Q: A histidine sits at the end of a largely hydrophobic strand in this site on bacterial UDP-N-acetylglucosamine 2-epimerase (non-hydrolyzing). How does a 63-residue minibinder meet it?

The target sequence: MKSGQTLSEITSKSITQLEQVIQLEKPDMVLVHGDTMTTFAGGLAAFYNQVPIGHVEAGLRSYDKYSPFPEEVNRQLVGVLADLHLHLLKMLHRIC

The starting binder: GTYAFRVAPGIIYVYESEDGRPPYSYDDEDDPNALSPEEFEEVVRRASEELRRRRAARAAAAQ

Here is the predicted structure of the unmutated complex.
């Protein structure tokens, strides 16, 4: 019996796996970049373990929770969890 | 000092310690979503500043 993974399955597995790494490595802060399910899962696992969180983002928002899906909501949720918000737009101007 | 390594696509662990450093060699170059070296250094620098700020604030509150 085989099926593709649902978003829920990917998320729950990622949270558990990243929590195990957090508990082993004991970082002082976790930086999460982007708006993927892994980004959200890493942020949530860090929050559950009371590790400070920095969110690295390009600053673009659609303000429509279904577009892009599920990235827009992932960004919102990670943004609530994060203690530090880092915007990369200024660094993009220095690309050679 | 501040040390950082990539754990998974889009996930970086940061350490701020005077006593030691995390294990070396977590530099996985096969990550298509990886920050550029310049971006990586900048976000780690910003994280270090925040950790130092938090440490100072905790010390002040404990008096």
């Amino acid at each position: 019996m085989k099926s593709g993974q649902t978003l829920s399955e990917i998320t729950s597995k990622s949270i558990t796996q990243l929590e195990q790494v957090i508990q082993l490595e004991k970082p002082d802060m976790v930086l999460v970049h982007g708006d993927t399910m892994t980004t959200f899962a890493g942020g949530l696992a860090a929050f559950y373990n009371q590790v400070p969180i920095g969110h690295v983002e390009a600053g673009l928002r659609s303000y429509d929770k279904y577009s892009p899906f599920p990235e827009e909501v992932n960004r919102q949720l990670v943004g609530v969890l994060a203690d530090l918000h880092l915007h990369l737009l200024k660094m993009l101007h220095r690309i050679c | 000092g501040t040390y950082a390594f990539r754990v998974a696509p889009g996930i970086i662990y940061v350490y701020e310690s005077e006593d030691g450093r995390p294990p070396y060699s977590y530099d996985d170059e096969d990550d298509p979503n990886a920050l550029s070296p310049e971006e990586f250094e900048e976000v780690v620098r910003r994280a270090s500043e925040e950790l130092r700020r938090r440490r100072a604030a905790r010390a002040a509150a404990a008096q």

A: Every structure and outcome here is computed, and none has been checked by experiment. The binder's loop residues Gly10 and Leu35 meet that histidine, His33. Its second strand forms backbone hydrogen bonds with target Asp28, Met29 and Leu31, while its helix covers target Leu31, Val56 and Leu86. This design is the first incumbent, the best so far, from which candidates are made.

Q: What comes of the mutations I11H, I12Y and E16N?

A: The candidate ranks far lower. In the binder's second strand, Ile11 and Ile12 originally rest on target Thr38 and Leu31, and the Glu16 backbone bonds to target Asp28. Losing hydrophobic packing may matter, but the candidate has no reliable placement to show it.

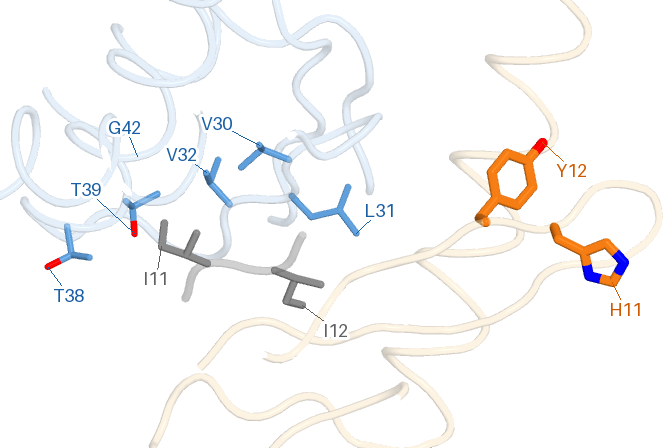
I12Y and I11H are overlaid on the earlier pose near target Leu31 and Thr38, with old side chains gray, new ones orange and target residues blue. The close-ups each come from a single predicted structure, whose polar contacts are dashed; the discussion ignores those that don't recur across predictions.

Q: And Y26D, P37V and E50D?

A: They bring a predicted gain, making a new incumbent. The shorter Asp50 in the helix keeps target Met29 and adds Leu84, while positions 26 and 37 have no lasting contact. The binder also shifts: Gly10 leaves target His33, Thr2 engages target Leu18 and Thr38, and Tyr13 now lies against target Leu31, His33 and Val56. The new seating may explain the gain, but no single mutation can be credited.

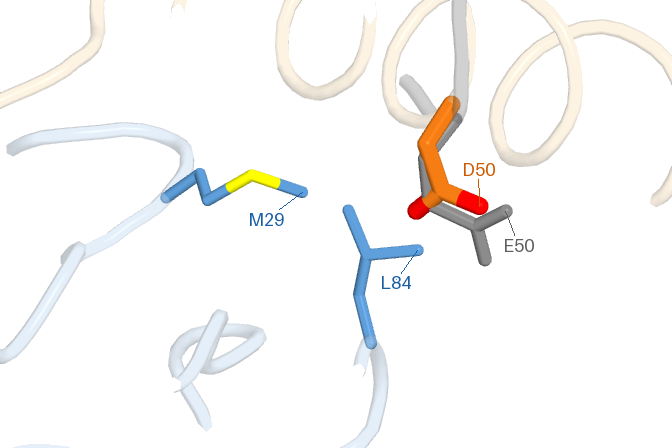
E50D is shown beside target Met29 and Leu84.

Q: How do E42I and R54S fare in the helix?

A: They score below the incumbent. Arg54 lies against target Pro52 and Asp83, contacts that serine loses, probably for lack of reach. Position 42 stays off the target with either side chain.

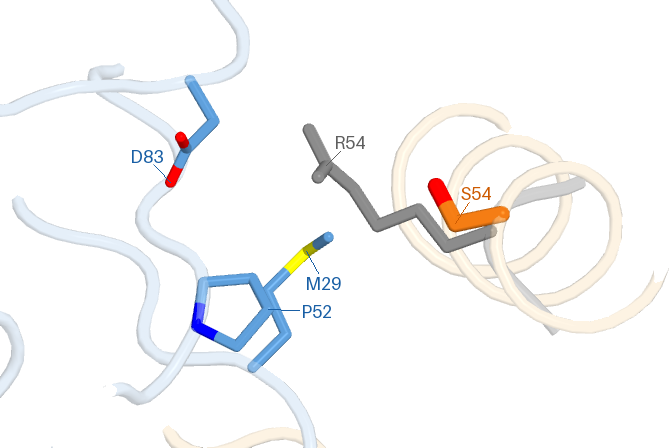
R54S appears with target Met29, Pro52 and Asp83.

Q: What about E42Y with L51I?

A: This ranks lower. Tyr42 gains target Met91, and Ile51 touches target Met29 as well as Asp28. The binder moves, however, gaining contacts elsewhere but pulling Thr2 off target Leu18 and Thr38. The new packing apparently fails to repay that.

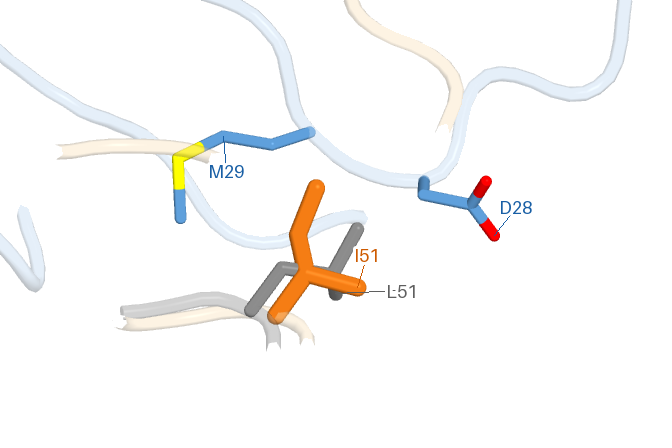
L51I is drawn with target Asp28 and Met29.

Q: Suppose the mutations are Y13W, V14F and R54L?

A: The result is a predicted loss. Trp13 keeps tyrosine's packing, Phe14 spreads onto target Val21, Ile22 and Val30, and Leu54 still meets target Pro52 and Asp83. Yet both strand positions lose their hydrogen bonds to target His33, which suggests that extra hydrophobic bulk cannot replace them.

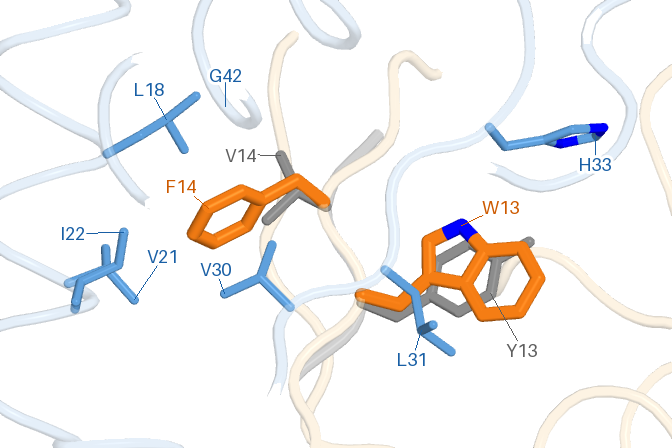
V14F and Y13W are shown among target Leu18, Val21, Ile22, Leu31 and His33.

Q: Where do Y15F, R54Y and R55L land?

A: Far below the incumbent. Position 15 remains marginal, and Tyr54 adds a hydrogen bond to target Asp83. Leucine cannot keep Arg55's salt bridge to target Asp28, and helix contacts with target Leu86 and Met29 are lost at Val43 and Asp50. The missing charge pair is one plausible cause.

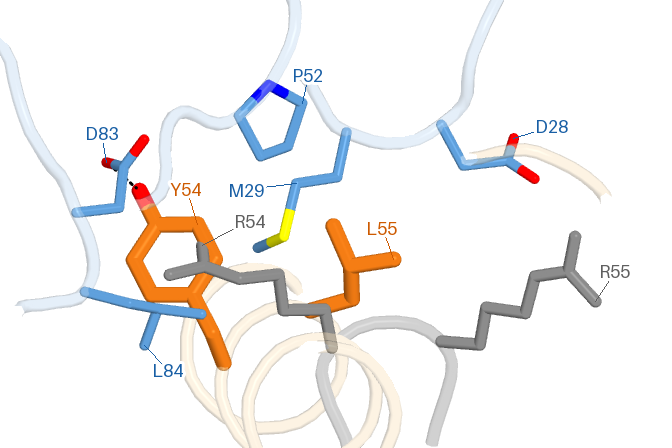
R54Y and R55L appear near target Asp28, Pro52 and Asp83.

Q: What do I12L and A34V do?

A: The candidate ranks higher and becomes the incumbent. Leu12 keeps the backbone bonds to target Met29 and Leu31 and the contact with Pro27, though it gives up Val30. Loop position 34 stays off the target, while binder Tyr15 settles against target His33. That may help, but the contacts do not say which mutation matters.

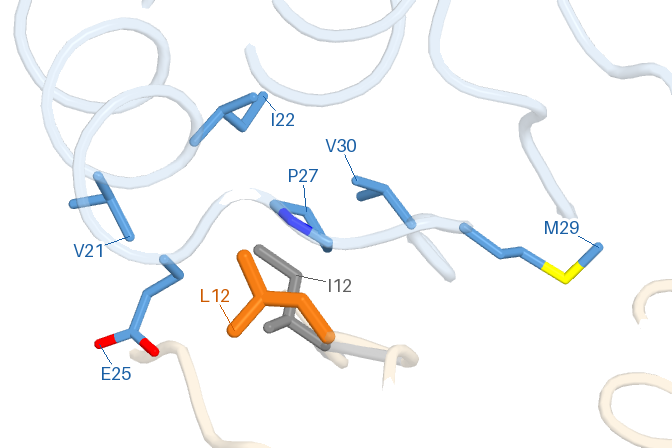
I12L is shown with target Pro27, Met29 and Val30.

Q: How about Y15F, E16N and P32D?

A: By the model, this candidate is less likely to bind. Phe15 only grazes target His33. The shorter Asn16 loses glutamate's contact with target Thr36 and its hydrogen bond to Thr38, and loop residue 32 loses its faint contacts. The end of the strand seems to loosen.

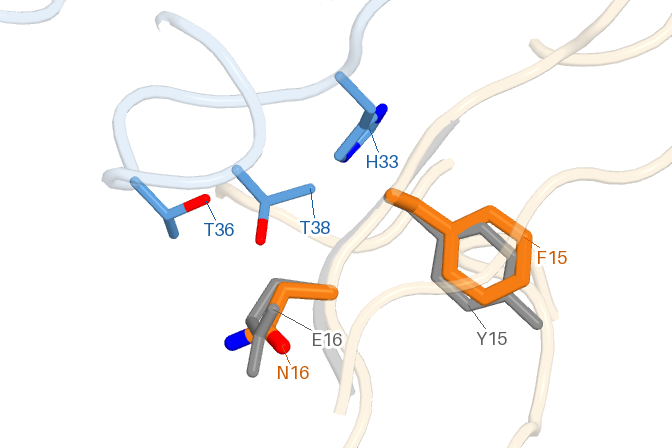
E16N and Y15F are drawn beside target His33, Thr36 and Thr38.

Q: And E16L, P32L and L35V together?

A: A large predicted loss. Leucine has no polar side chain to replace Glu16's hydrogen bond to target Thr38, and Leu32 finds no partner. Residue 35 trades target His33 for Leu88, and binder Tyr15 also loses the histidine.

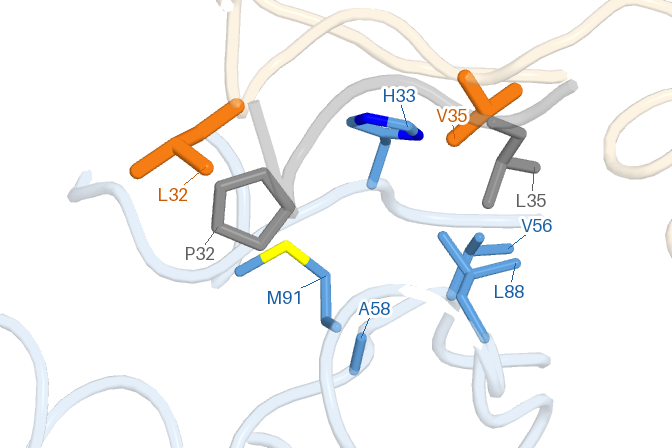
L35V and P32L appear with target His33, Ala58, Leu88 and Met91.

Q: What happens with V7P and D28P?

A: The ranking is about unchanged. Position 7, in the first strand, has no stable target contact before or after, and the binder's new loop proline, Pro28, merely brushes target Lys90.

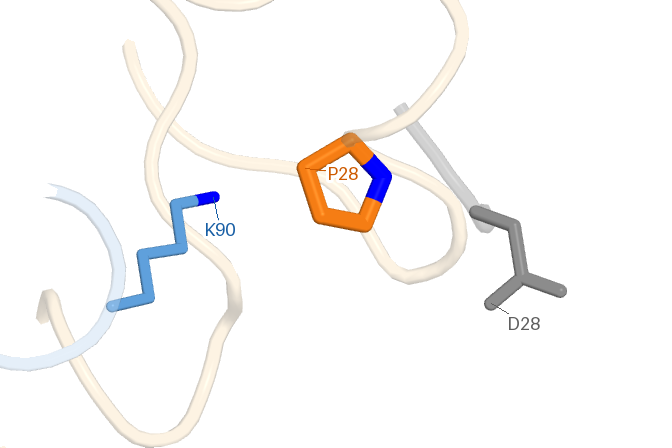
D28P is shown near target Lys90, with the old binder overlaid on the new pose.

Q: And V7P with S48D?

A: It scores about level with the incumbent, which stays. Neither position 7 nor helix position 48 engages the target in either design.

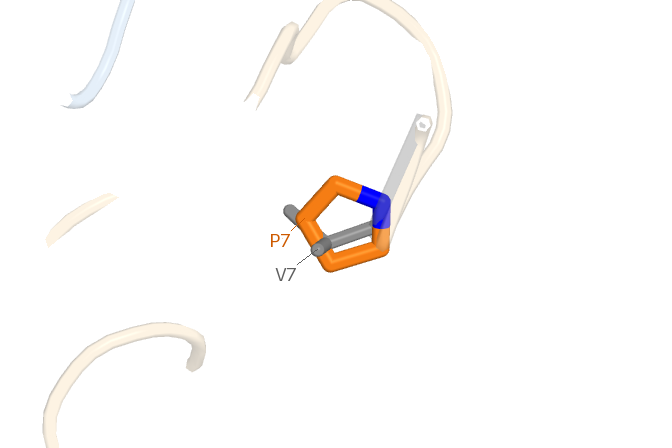
V7P is shown with no target residue close enough to draw.

Q: And V7P with E41R?

A: This pair ranks far lower. Neither position holds the target, yet the binder shifts, and its Tyr15, Asn33 and Leu35 all lose target His33. V7P is tolerated in the other pairings, so the charge reversal in the helix, or the combination, may be responsible. Direct contacts do not explain the shift.

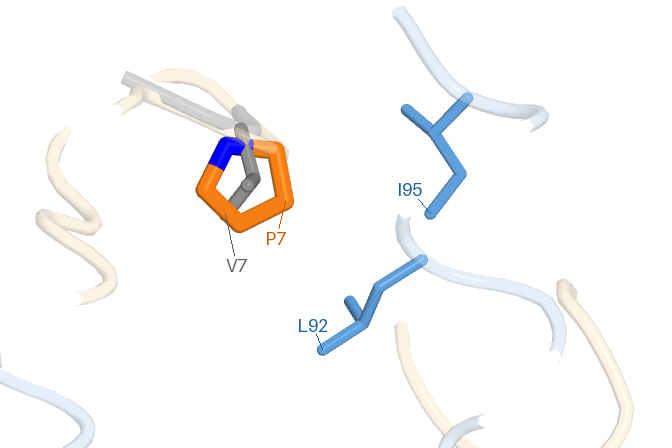
V7P appears with target Leu92 and Ile95.

Q: What follows from L12M, Y13L and P32A?

A: A predicted loss. Met12 reaches target Val21 and Ile22, but Leu13 keeps only target Leu31, dropping Val56 and the packing and hydrogen bond at His33. Ala32 makes no contact, and binder Tyr15 and Leu35 also leave the histidine. Leucine seems unable to span the surface that tyrosine covers.

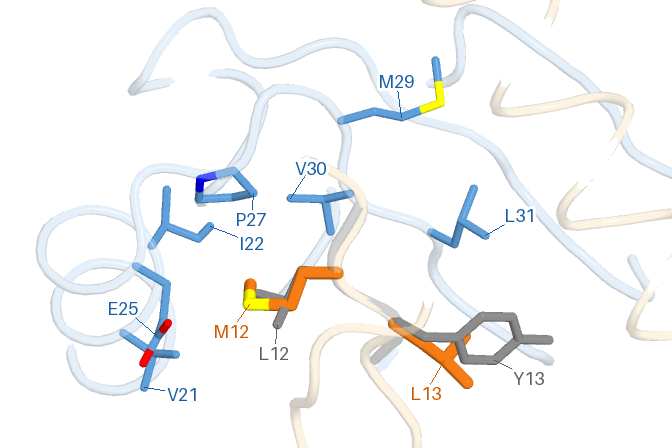
L12M and Y13L are drawn among target Val21, Ile22, Pro27 and Leu31.

Q: How does Y13A with P32K compare?

A: It scores far below the incumbent and cannot be placed with confidence. Alanine removes the ring and hydroxyl that serve target Leu31, His33 and Val56, whereas Pro32 only skims target Ala58 and Met91. Losing the tyrosine is a plausible cause, though it is not isolated.

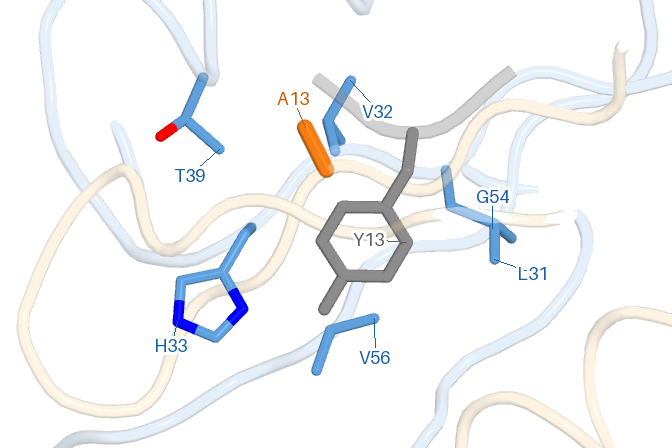
Y13A is overlaid on the earlier pose near target Leu31, His33 and Val56.

Q: What of N33E, S36E and D50E?

A: The model makes this candidate much less likely to bind. In the incumbent, the backbone of binder Asn33 bonds to target His33, Ser36 has no steady partner, and Asp50 rests on target Met29 and Leu84. Added negative charge might disturb the loop, but without a dependable pose that is conjecture.

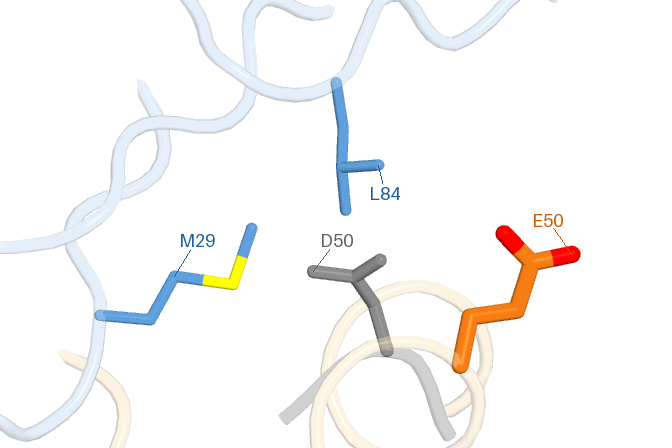
D50E is shown beside target Met29 and Leu84.

Q: Where does A4G with P23R rank?

A: Far lower. Gly4 loses a faint touch on target Val21, and Arg23 loses the loop proline's contact with target His33. The hydrogen bonds from binder Thr2 to target Thr38 and from binder Val14 to His33 also vanish. Glycine may loosen the first strand, and arginine may fit poorly beside the histidine.

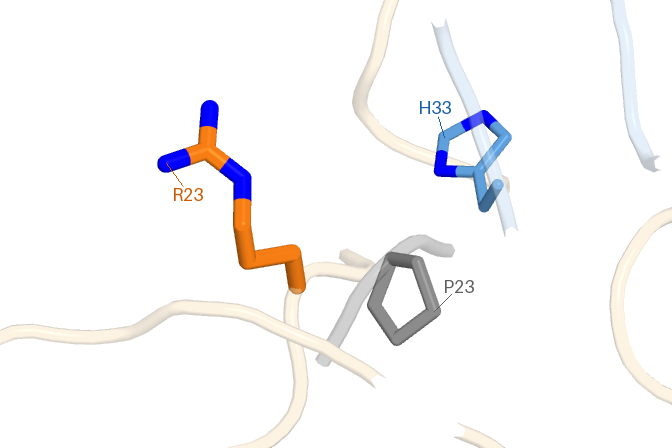
P23R appears with target His33.

Q: What do Y13I and E42M give?

A: They score below the incumbent. Like leucine, Ile13 holds target Leu31 but loses His33 and Val56, and Met42 hardly reaches target Leu88. Binder Tyr15 and Pro23 also come off the histidine, hinting that Tyr13 helps seat its neighbours.

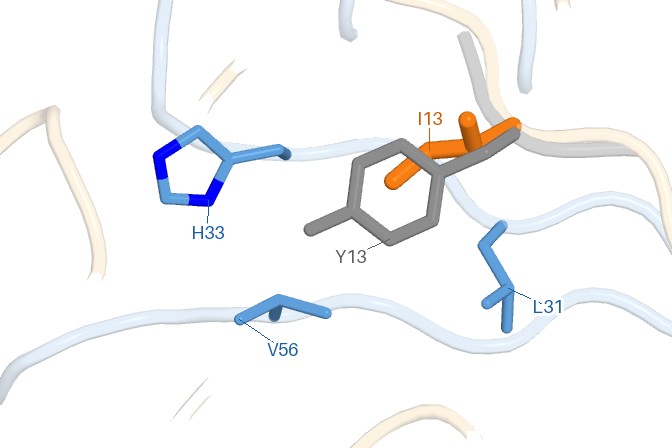
Y13I is drawn with target Leu31, His33 and Val56.

Q: How do G10M, P23I and E39K turn out?

A: The predicted loss is large. Met10 keeps the backbone bonds to target Asp28 and Met29 and adds packing against Asp28, while Ile23 still meets target His33. Lys39 loses glutamate's contact with target Lys90, perhaps through charge repulsion. These modest changes do not fully explain the drop.

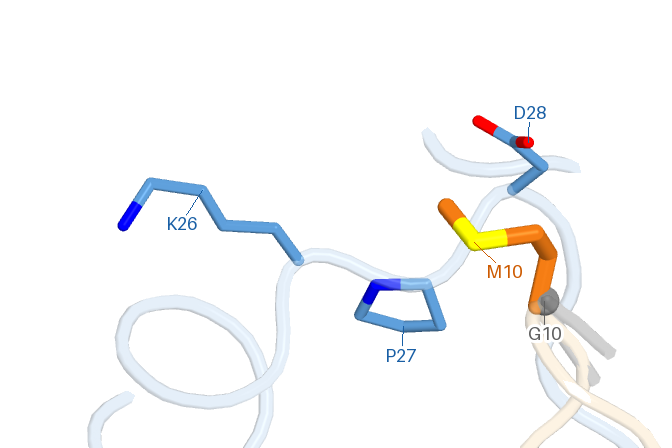
G10M is shown near target Lys26, Pro27 and Asp28.

Q: And G10L with L35Q?

A: It ranks far lower, with no trustworthy pose. Gly10, in the loop before the second strand, bonds to target Asp28 and Met29 and may need a backbone shape that larger residues resist. Polar glutamine also replaces the leucine lying against target His33. Either mutation could contribute.

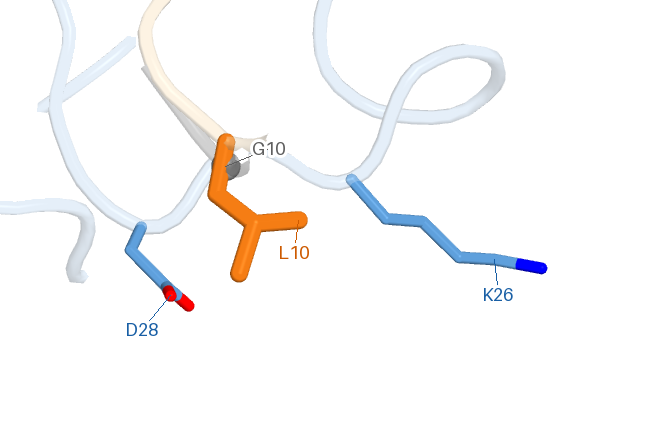
G10L appears beside target Lys26 and Asp28.

Q: Which design comes out best overall?

A: The one carrying Y26D, P37V and E50D plus I12L and A34V. It ranks far higher than the start, and its predicted interface is confident.

Its sequence: GTYAFRVAPGILYVYESEDGRPPYSDDDEDDPNVLSVEEFEEVVRRASEDLRRRRAARAAAAQ

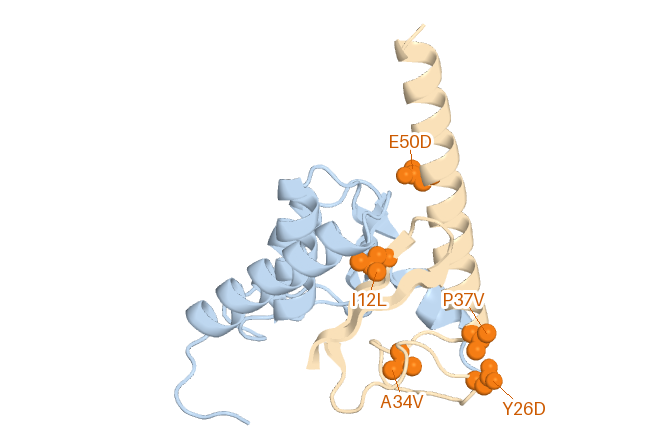
The final complex shows the target in pale blue and the binder in pale orange, with side chains that differ from the start as orange spheres.

Q: So what does this target want from a binder?

A: The predictions favor strand pairing, with the backbone of binder Gly10, Leu12 and Val14 bonded along target Asp28 to His33. They favor tyrosine at 13, whose ring spans target Leu31 and Val56 while it hydrogen-bonds to His33, and they favor surrounding that histidine with binder Tyr15, Pro23, Asn33 and Leu35. Polar Thr2 and Glu16 suit target Thr38.

In the helix, they favor hydrophobic Val43 and Ala47 over target Val56, Leu86 and Leu31, and the short Asp50 at target Met29 and Leu84. A long side chain at 54 reaches target Pro52 and Asp83, while Arg55 and Glu39 offer opposite charges to target Asp28 and Lys90.

Candidates that replace Gly10 or Tyr13, strip contacts from target His33, or trade hydrogen bonds and the salt bridge for hydrophobic bulk all rank lower. Because the mutations come in groups, these preferences are inferences, but those are the changes the predictions advise against.